Side-chain replacements in an antibody Fv against a TerB family protein

The binder covered a largely helical surface of a TerB family tellurite resistance protein from Arcobacteraceae, where acidic residues and lysines lay among aliphatic and aromatic side chains. All structures and binding effects described here were computed, and however plausible, none was measured.

Target sequence, possibly a single domain: MLLMKLEAKEKFCFLRLAHYLARIDSDYGEKEHEIIEEYCIEMGIENEEIFDFDDFNLQDTLKCFKSTKSKKIVMLELMILIHADDSFDFKEKELIEDINTTFGFTKKHMNYFSQWGKAVASLYEQGKLLIGEDFN

Starting Fv: VH: EVQLVESGGGLVQPGGSLRLSCSASGFRLKNFNMHWVRQVPGKGLVWISFTSHLINYTAYADSVRGRFIISRDNAKNTLYLEMNNLRGEDTAVYYCARRNKNIDDWGQGTLVTVSS VL: DIQLTQSPDSLAVSLGERATINCKSSQSDDDWLDNSNYLNWYQQRPGQPPRLLIHWANNRASGVPDRFSGSGFGTDFTLTITSLQAEDVAIYYCQQPRLYSNTFGQGTKLEIK

Predicted structure:
């Protein structure tokens, strides 16, 4: 949704960050996979077929994002992934807090970003149900 | 098997310095957030310090900020707490602890006594 | 920093009976992830390091018997021990597990009456 506004280098850094978040606490689920595919389509880049979880460096990846606008876009779009899973997701929450230690957004901003991500994830899931074969 | 073994405690005079070590085994220190927590004998638990494994970030309780330095050596699989300008109120058992999802792996502790 | 106040400071309960320990936070946990219950309970038996008992208000840690349960939300949390056993003699601490701010309550000493 907002990822087209990222700089070219930032799009690749975001993709790596999204893959890491999707894998940190649970199996890489079908819902997360679909969202990451949509991210790639929006950004106009190829998805990573192989992601090396153990070779990921969060601090270096976060340095890609220079402007406050880019950092907001990253946080907003990651909130979609956070809310894609309906189970309690402790390690994903901690990762977002580590990211925000670097980005510096207030609790108020984080609440708005989370509310937005939840709404988008919910509408996406509703759309999937409406296009399902059993809808008729 | 996860084990944490603290060492380097002992008797020190007020104003002195001491370095605690926490030797980790059964896991790679580089993959986990680590904490120091202290307990005055007969009293409650007090969190002291934290170091992140993902970003270059450390945090300290107000009572020790500027005097204590947490650090890690991933090659030696060892966590450190450098304690400077020690005071009587720093007398406590010091625990090294690993955060997985929660702070749930603790060492046996090492006693630091700050006395004239 | 957040302050955690436990009540009572100590209690004595007969074997097989129910013990209730309360923890109150000085402020509500303003969390961006909806309705989180971020309060842990630790058990510390005499001469031992602390042991995680309950995480996130109501989830038992691995190996913790069913007689331990937690509840609560916002600023008010409760640890309940049913069918009290002799090995439950310990000091119990609540803890608010923020990534960088890890406040413990002052502790509640549980004894057998």
């Amino acid at each position: 949704m907002l990822l087209m506004k990222l700089e070219a280098k930032e799009k690749f850094c975001f993709l790596r960050l999204a893959h890491y978040l999707a894998r940190i606490d649970s199996d890489y689920g079908e819902k997360e996979h679909e969202i990451i595919e949509e991210y790639c389509i929006e950004m106009g880049i190829e998805n990573e077929e192989i992601f090396d979880f153990d070779d990921f460096n969060l601090q270096d990846t976060l340095k890609c994002f220079k402007s406050t606008k880019s950092k907001k876009i990253v946080m907003l779009e990651l909130m979609i992934l956070i809310h894609a899973d309906d189970s309690f997701d402790f390690k994903e929450k901690e990762l977002i807090e580590d990211i925000n230690t670097t980005f510096g957004f207030t609790k108020k901003h984080m609440n708005y970003f989370s509310q937005w991500g939840k709404a988008v994830a919910s509408l996406y899931e509703q759309g999937k149900l409406l296009i399902g074969e059993d809808f008729n | 098997e996860v084990q944490l073994v603290e060492s380097g405690g002992g008797l020190v005079q007020p104003g002195g310095s001491l370095r605690l070590s926490c030797s980790a085994s059964g896991f790679r220190l580089k993959n986990f957030n680590m904490h120091w927590v202290r307990q005055v004998p007969g009293k409650g638990l007090v969190w002291i310090s934290f170091t992140s494994h993902l970003i270059n970030y450390t945090a300290y309780a107000d009572s020790v900020r500027g005097r204590f330095i947490i650090s890690r050596d991933n090659a030696k699989n060892t966590l450190y707490l450098e304690m400077n300008n020690l005071r009587g109120e720093d007398t406590a058992v010091y625990y090294c602890a690993r955060r997985n999802k929660n702070i749930d792996d603790w060492g046996q502790g090492t006693l630091v006594t700050v006395s004239s | 920093d957040i302050q955690l106040t436990q009540s009572p400071d100590s209690l004595a309960v007969s074997l097989g009976e129910r013990a209730t320990i309360n923890c109150k936070s000085s402020q509500s946990d303003d969390d961006w992830l909806d309705n989180s219950n971020y309060l842990n309970w630790y058990q510390q038996r005499p001469g031992q390091p602390p042991r995680l008992l309950i995480h996130w208000a109501n989830n038992r840690a691995s190996g913790v018997p069913d007689r331990f349960s937690g509840s609560g939300f916002g600023t008010d949390f409760t640890l309940t021990i049913t069918s009290l056993q002799a090995e439950d003699v310990a000091i119990y601490y609540c803890q608010q597990p923020r990534l960088y701010s890890n406040t413990f309550g002052q502790g509640t000493k549980l004894e057998i009456k």

Residues were numbered sequentially along each chain, not by an antibody convention. At the start, the heavy-chain CDR-H2 loop lay against target L58, Q59, D98 and T101, and CDR-H3 reached F90, K91 and E94. Light-chain W32 sat among target M79, K93, I96, E97, M110, N111 and S114, while light-chain Y100 hydrogen-bonded to target D98 and T101. Each step was compared with the incumbent, the best design up to then.

Step 1 combined heavy-chain L54Q and Y57L with light-chain W56F and scored below the incumbent. Heavy-chain Q54 kept its contact with target L58 and added a hydrogen bond to Y20, but L57 lost the tyrosine's contact with target T101. Light-chain F56 reached target F88 but no longer F90. The lost packing may have outweighed the new polar contacts.

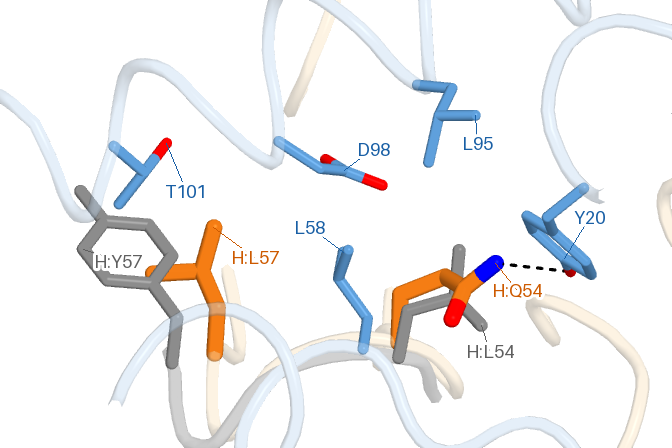
Heavy-chain L54Q and Y57L near target Y20, L58 and T101, with old side chains in gray, new ones in orange and target residues in blue. Only one of the repeated predictions is pictured each time, with dashes for its possible hydrogen bonds; a bond that most other predictions lack is treated as absent in the text.

In step 2, heavy-chain I55L, R99Q and I103L were expected to reduce affinity sharply. No reliable pose emerged. I55 had rested on target L58, D98 and T101, and I103 had no lasting contact. R99 had lain against target F90 and formed a salt bridge with E94, which neutral glutamine could not preserve, a possible cause of the loss.

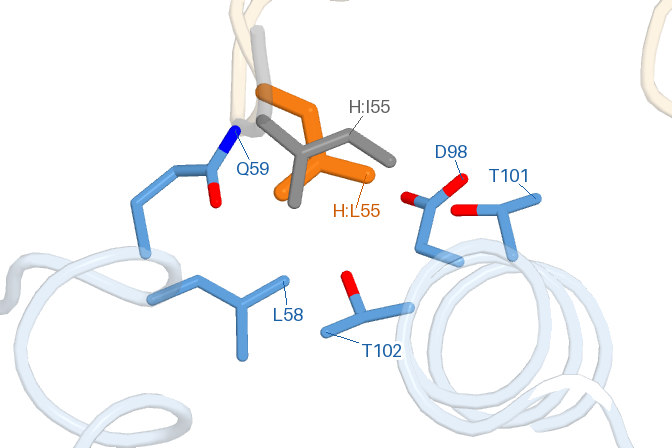
Heavy-chain I55L with target L58, D98 and T101.

Step 3 introduced heavy-chain N102I with light-chain Y38I and L99F, and the modelled interaction got weaker. Light-chain Y38 had contacted target F88 and K93, and L99 had contacted E94 and E97, whereas heavy-chain N102 had no steady partner. The new complex was too uncertain to show which shape fitted poorly.

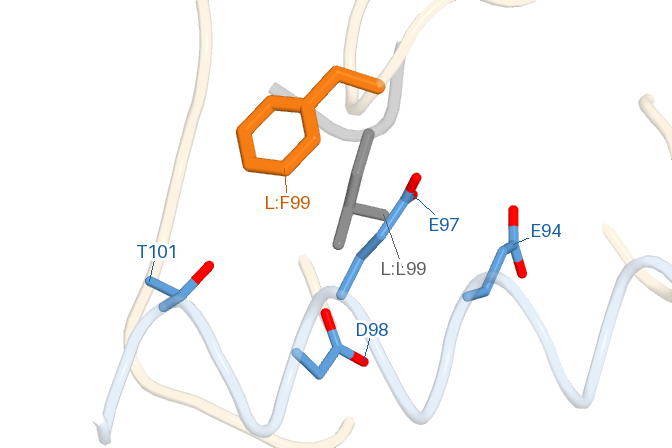
Light-chain L99F beside target E94 and E97.

Heavy-chain S52V and light-chain L33D, in step 4, were predicted to destabilize the complex greatly. Heavy-chain S52 had grazed target D98, and light-chain L33 had leaned on target K93. Valine put a nonpolar branch beside a carboxylate, and aspartate brought charge near target F88 and D89. Either could have been costly, but there was no dependable pose to inspect.

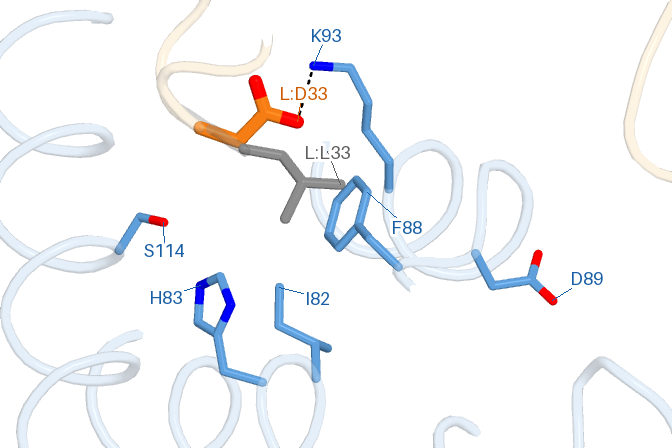
Light-chain L33D near target F88, D89 and K93.

Step 5, heavy-chain Y57R with light-chain D31K, scored far below the incumbent. The model could not place the binder with confidence. Heavy-chain Y57 had covered target T101, and light-chain D31 had formed a salt bridge with target K93 despite lying near E97. Reversing that charge presumably cost more at K93 than it gained at E97, though the arginine may also have contributed.

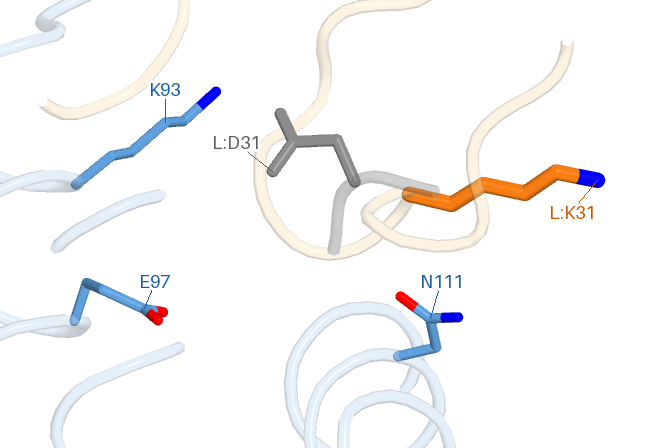
Light-chain D31K with target K93 and E97.

Step 6 paired heavy-chain Y57I with light-chain Y38M and was predicted to boost binding. Light-chain M38 kept target F88 and traded K93 for F90, and flexible, nonpolar methionine plausibly suited those rings. Heavy-chain I57 lost the contact with target T101. Elsewhere, heavy-chain K30 and N31 gained hydrogen bonds to target D54, and N33 to E94, while I55 and N56 lost contacts. Both replacements were carried forward, their shares unresolved.

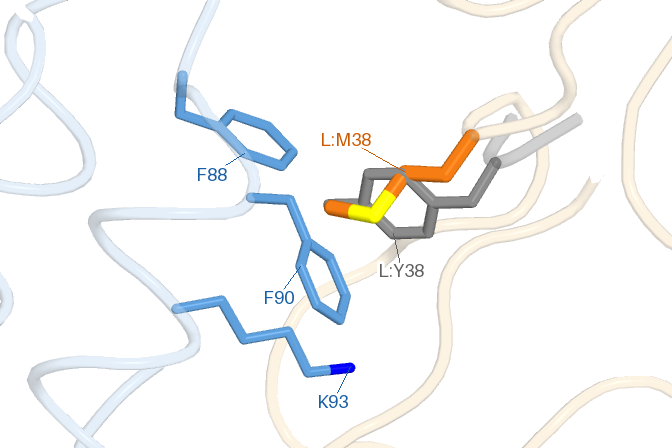
Light-chain Y38M with target F88, F90 and K93, the old binder laid onto the new pose.

With heavy-chain H53A and light-chain L99E in step 7, the modelled interaction got much weaker. Alanine removed the histidine's faint contact with target Y20. Light-chain E99 still lay against target E97, as leucine had, but now set one carboxylate beside another, which suggested repulsion.

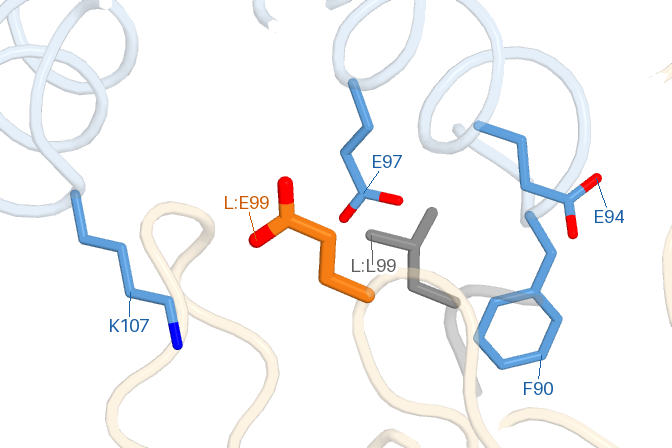
Light-chain L99E near target E94 and E97.

Step 8 made heavy-chain N33H, I55L and R99L, which were predicted to diminish binding severely. No trustworthy pose remained. N33 had hydrogen-bonded to target E94, I55 had touched D98, and R99 had still engaged F90 and E94. As in step 2, the arginine's salt bridge was removed, but I55L was also common to both, so the cause stayed open.

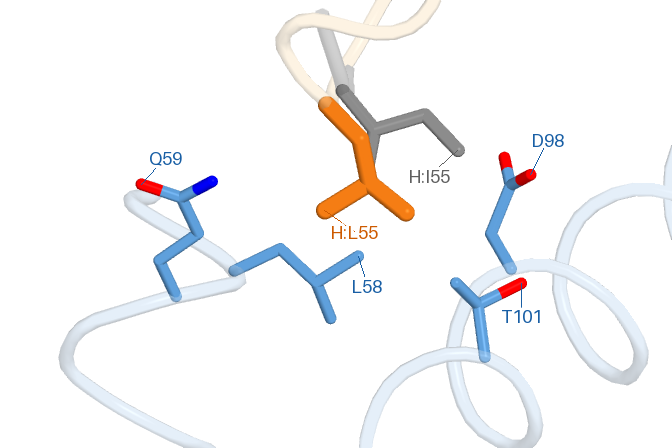
Heavy-chain I55L near target L58 and D98.

Heavy-chain N33H and D104E with light-chain L99D made up step 9, which scored far below the incumbent. The binder's placement was again uncertain. Heavy-chain D104 had no stable target contact, and N33 had bonded to target E94. Light-chain D99 put an acid where leucine had met target E97, consistent with the repulsion inferred in step 7.

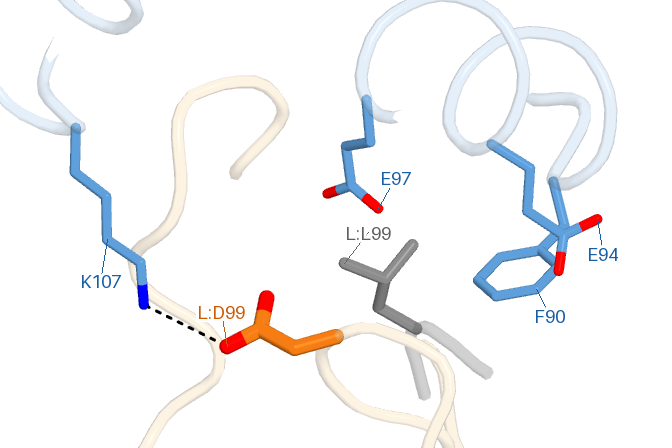
Light-chain L99D near target E94 and E97.

In step 10, heavy-chain I55L and light-chain L33K were expected to enhance affinity. The pose shifted. Where heavy-chain I55 had touched only target D98, leucine reached L58, Q59, L62, D98 and I99, its different branching apparently suiting this partly hydrophobic patch. Light-chain K33 kept target F88 and added I82, probably through its long aliphatic stem. Heavy-chain S52 gained a hydrogen bond to target D98, N31 a backbone hydrogen bond to K91, and L54 a contact with L95, while the bonds to target D54 disappeared. Both replacements were kept. Since I55L was acceptable here, suspicion for steps 2 and 8 moved toward the loss of heavy-chain R99.

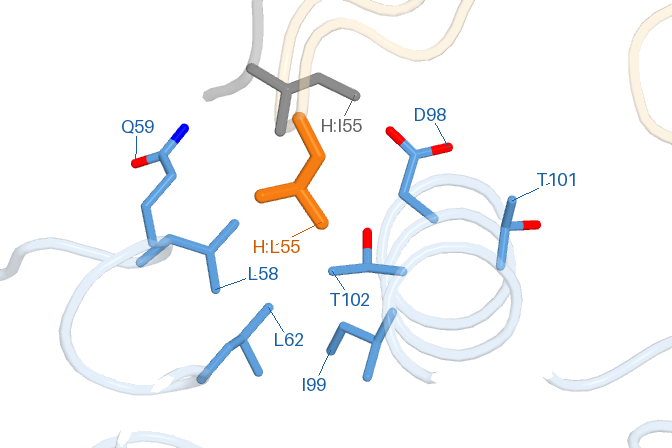
Heavy-chain I55L among target L58, Q59, L62, D98 and I99.

Step 11, heavy-chain N33H and K101R, left predicted binding essentially unchanged. H33 lay against target E94 instead of hydrogen-bonding to it, while heavy-chain H53 picked up a hydrogen bond to E94 and L54 a contact with it. R101 met target F90 as lysine had. These looked like even exchanges, and the incumbent stayed.

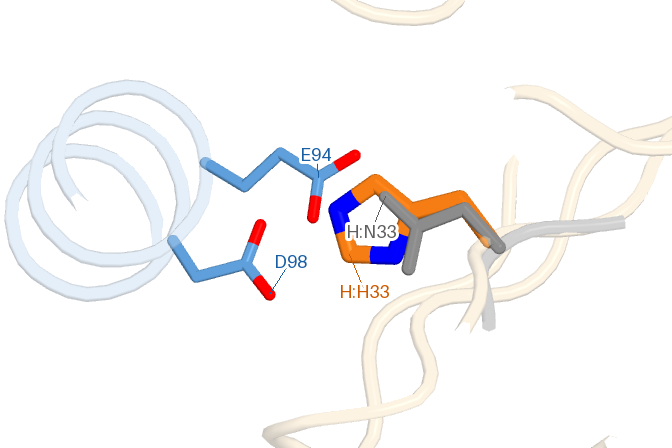
Heavy-chain N33H with target E94 and D98.

Step 12 made heavy-chain N33H, N56P and K101R and was predicted to stabilize the complex. H33 and R101 behaved as in step 11, so the comparison singled out the proline, at least in their company. N56 had lacked a steady contact, whereas P56 rested on target Q59 and may also have stiffened CDR-H2 in a useful shape. Light-chain Y100 lost a hydrogen bond to the backbone of target D98. All three replacements entered the incumbent.

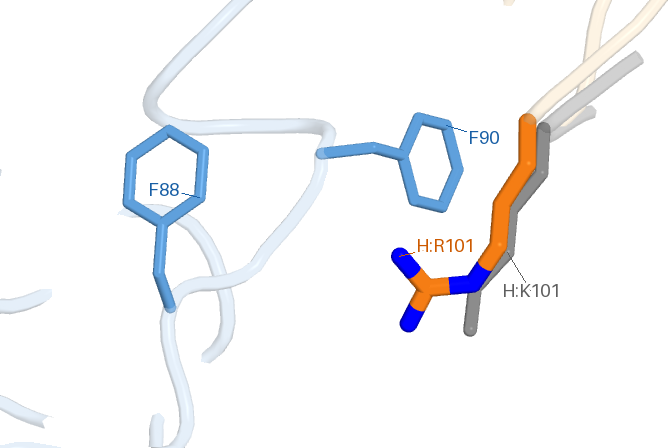
Heavy-chain K101R with target F88 and F90.

The heavy-chain reversion H33N, together with H53A in step 13, scored below the incumbent. N33 regained its hydrogen bond to target E94, but A53 lost the histidine's light contacts with K91 and E94. Heavy-chain L54 parted from target E94, light-chain D30 lost its backbone hydrogen bond to target K107, and heavy-chain R99 came near the like charge of target K93. The interface appeared to have loosened beyond the replaced sites.

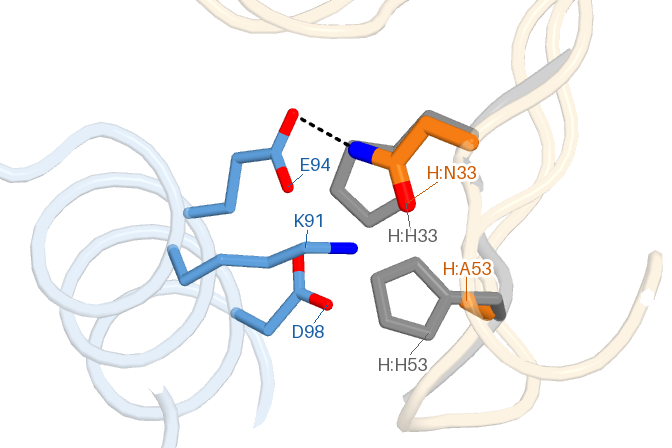
Heavy-chain H33N and H53A near target K91, E94 and D98.

Step 14 combined heavy-chain S52G and P56T with light-chain Y100E and was expected to reduce affinity greatly. Heavy-chain G52 could not hydrogen-bond to target D98, and T56 only brushed Q59. Light-chain E100 lost the tyrosine's hydrogen bonds to target D98, T101 and the E97 backbone, along with its packing against T101. An acid was probably unwelcome on this acidic helix, although all three replacements gave up interactions.

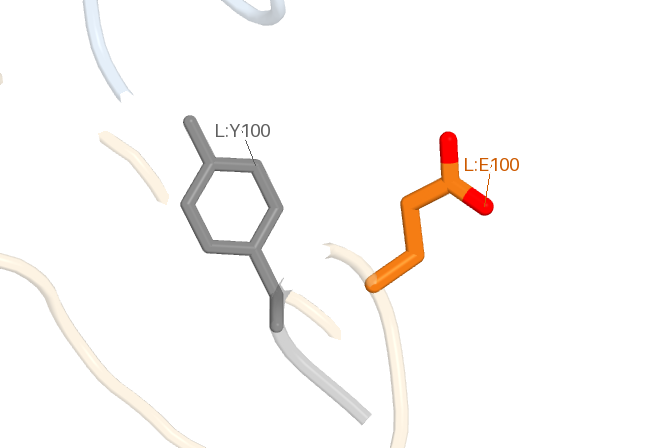
Light-chain Y100E, with the old binder laid onto the new pose and no target residue close enough to be drawn.

Under heavy-chain H53A and light-chain D29L, in step 15, the modelled interaction got weaker. Light-chain L29 could not keep the aspartate's salt bridge with target K107, and D30 lost its bond to that residue too. A new salt bridge from light-chain D34 to target K118 apparently did not compensate. Heavy-chain A53 again had no contact and L54 again left target E94, hinting that the histidine supported its neighbors.

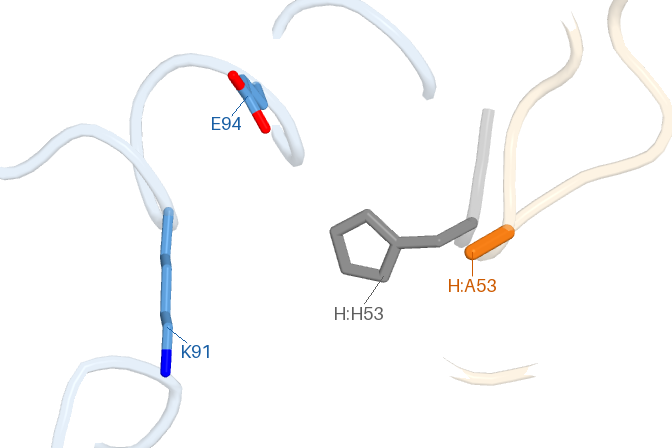
Heavy-chain H53A near target K91 and E94.

Step 16, heavy-chain F32H, S52R and P56D, was predicted to diminish binding heavily. No credible pose was found. F32 had skimmed target K91, S52 had bonded to D98, and P56 had lain on Q59. Arginine could in principle have paired with target D98 but may have been too large for the site, and aspartate lacked the proline's constraint.

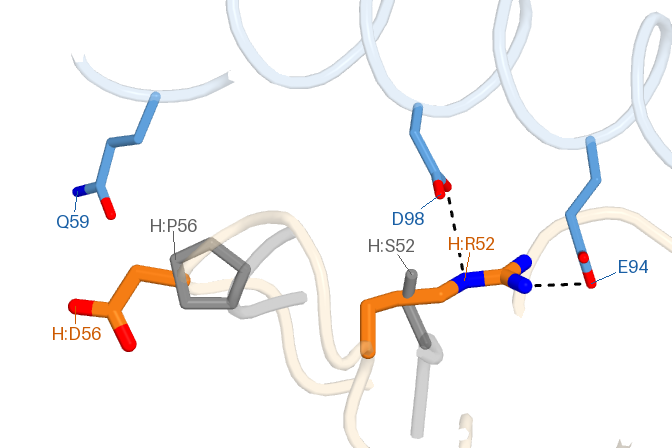
Heavy-chain S52R and P56D near target Q59, E94 and D98.

The best design was the one from step 12, which scored far above the start and had a confidently predicted interface. It carried heavy-chain N33H, I55L, N56P, Y57I and K101R, and light-chain L33K and Y38M.

Final Fv: VH: EVQLVESGGGLVQPGGSLRLSCSASGFRLKNFHMHWVRQVPGKGLVWISFTSHLLPITAYADSVRGRFIISRDNAKNTLYLEMNNLRGEDTAVYYCARRNRNIDDWGQGTLVTVSS VL: DIQLTQSPDSLAVSLGERATINCKSSQSDDDWKDNSNMLNWYQQRPGQPPRLLIHWANNRASGVPDRFSGSGFGTDFTLTITSLQAEDVAIYYCQQPRLYSNTFGQGTKLEIK

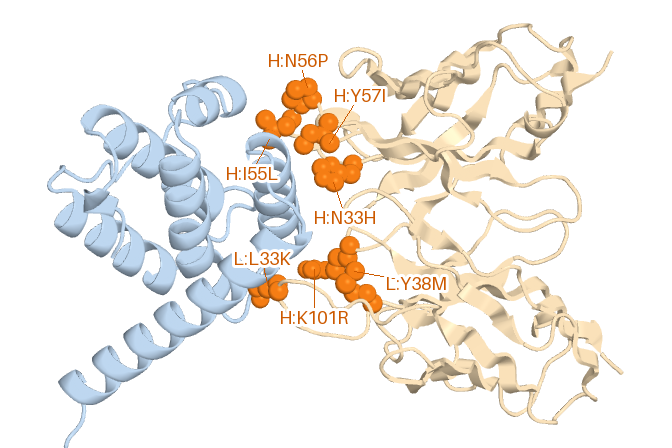
The whole final complex, with the target in pale blue, the binder in pale orange and side chains differing from the start as orange spheres.

Overall, the predictions favored nonpolar CDR-H2 side chains: heavy-chain L54 against target E94 and L95, L55 against L58 and L62, P56 against Q59, and I57 against D98 and T101. They favored a small hydroxyl at heavy-chain 52 and tyrosine at light-chain 100 for hydrogen bonding to target D98. Light-chain W32, never varied, remained nestled among target M79, I82, I96 and M110. Long side chains at light-chain 33 and heavy-chain 101 suited target F88 and F90, respectively, and aspartates at light-chain 29 and 31 matched target K107 and K93.

The predictions disfavored acids at light-chain 99 and 100, facing target E97 and D98, and at light-chain 33. Designs also scored lower when they lost light-chain D29 or D31, or heavy-chain S52, H53 or R99, although R99 had no steady contact in the final model. These preferences were inferred from combined replacements, and only heavy-chain N56P was isolated by a direct comparison.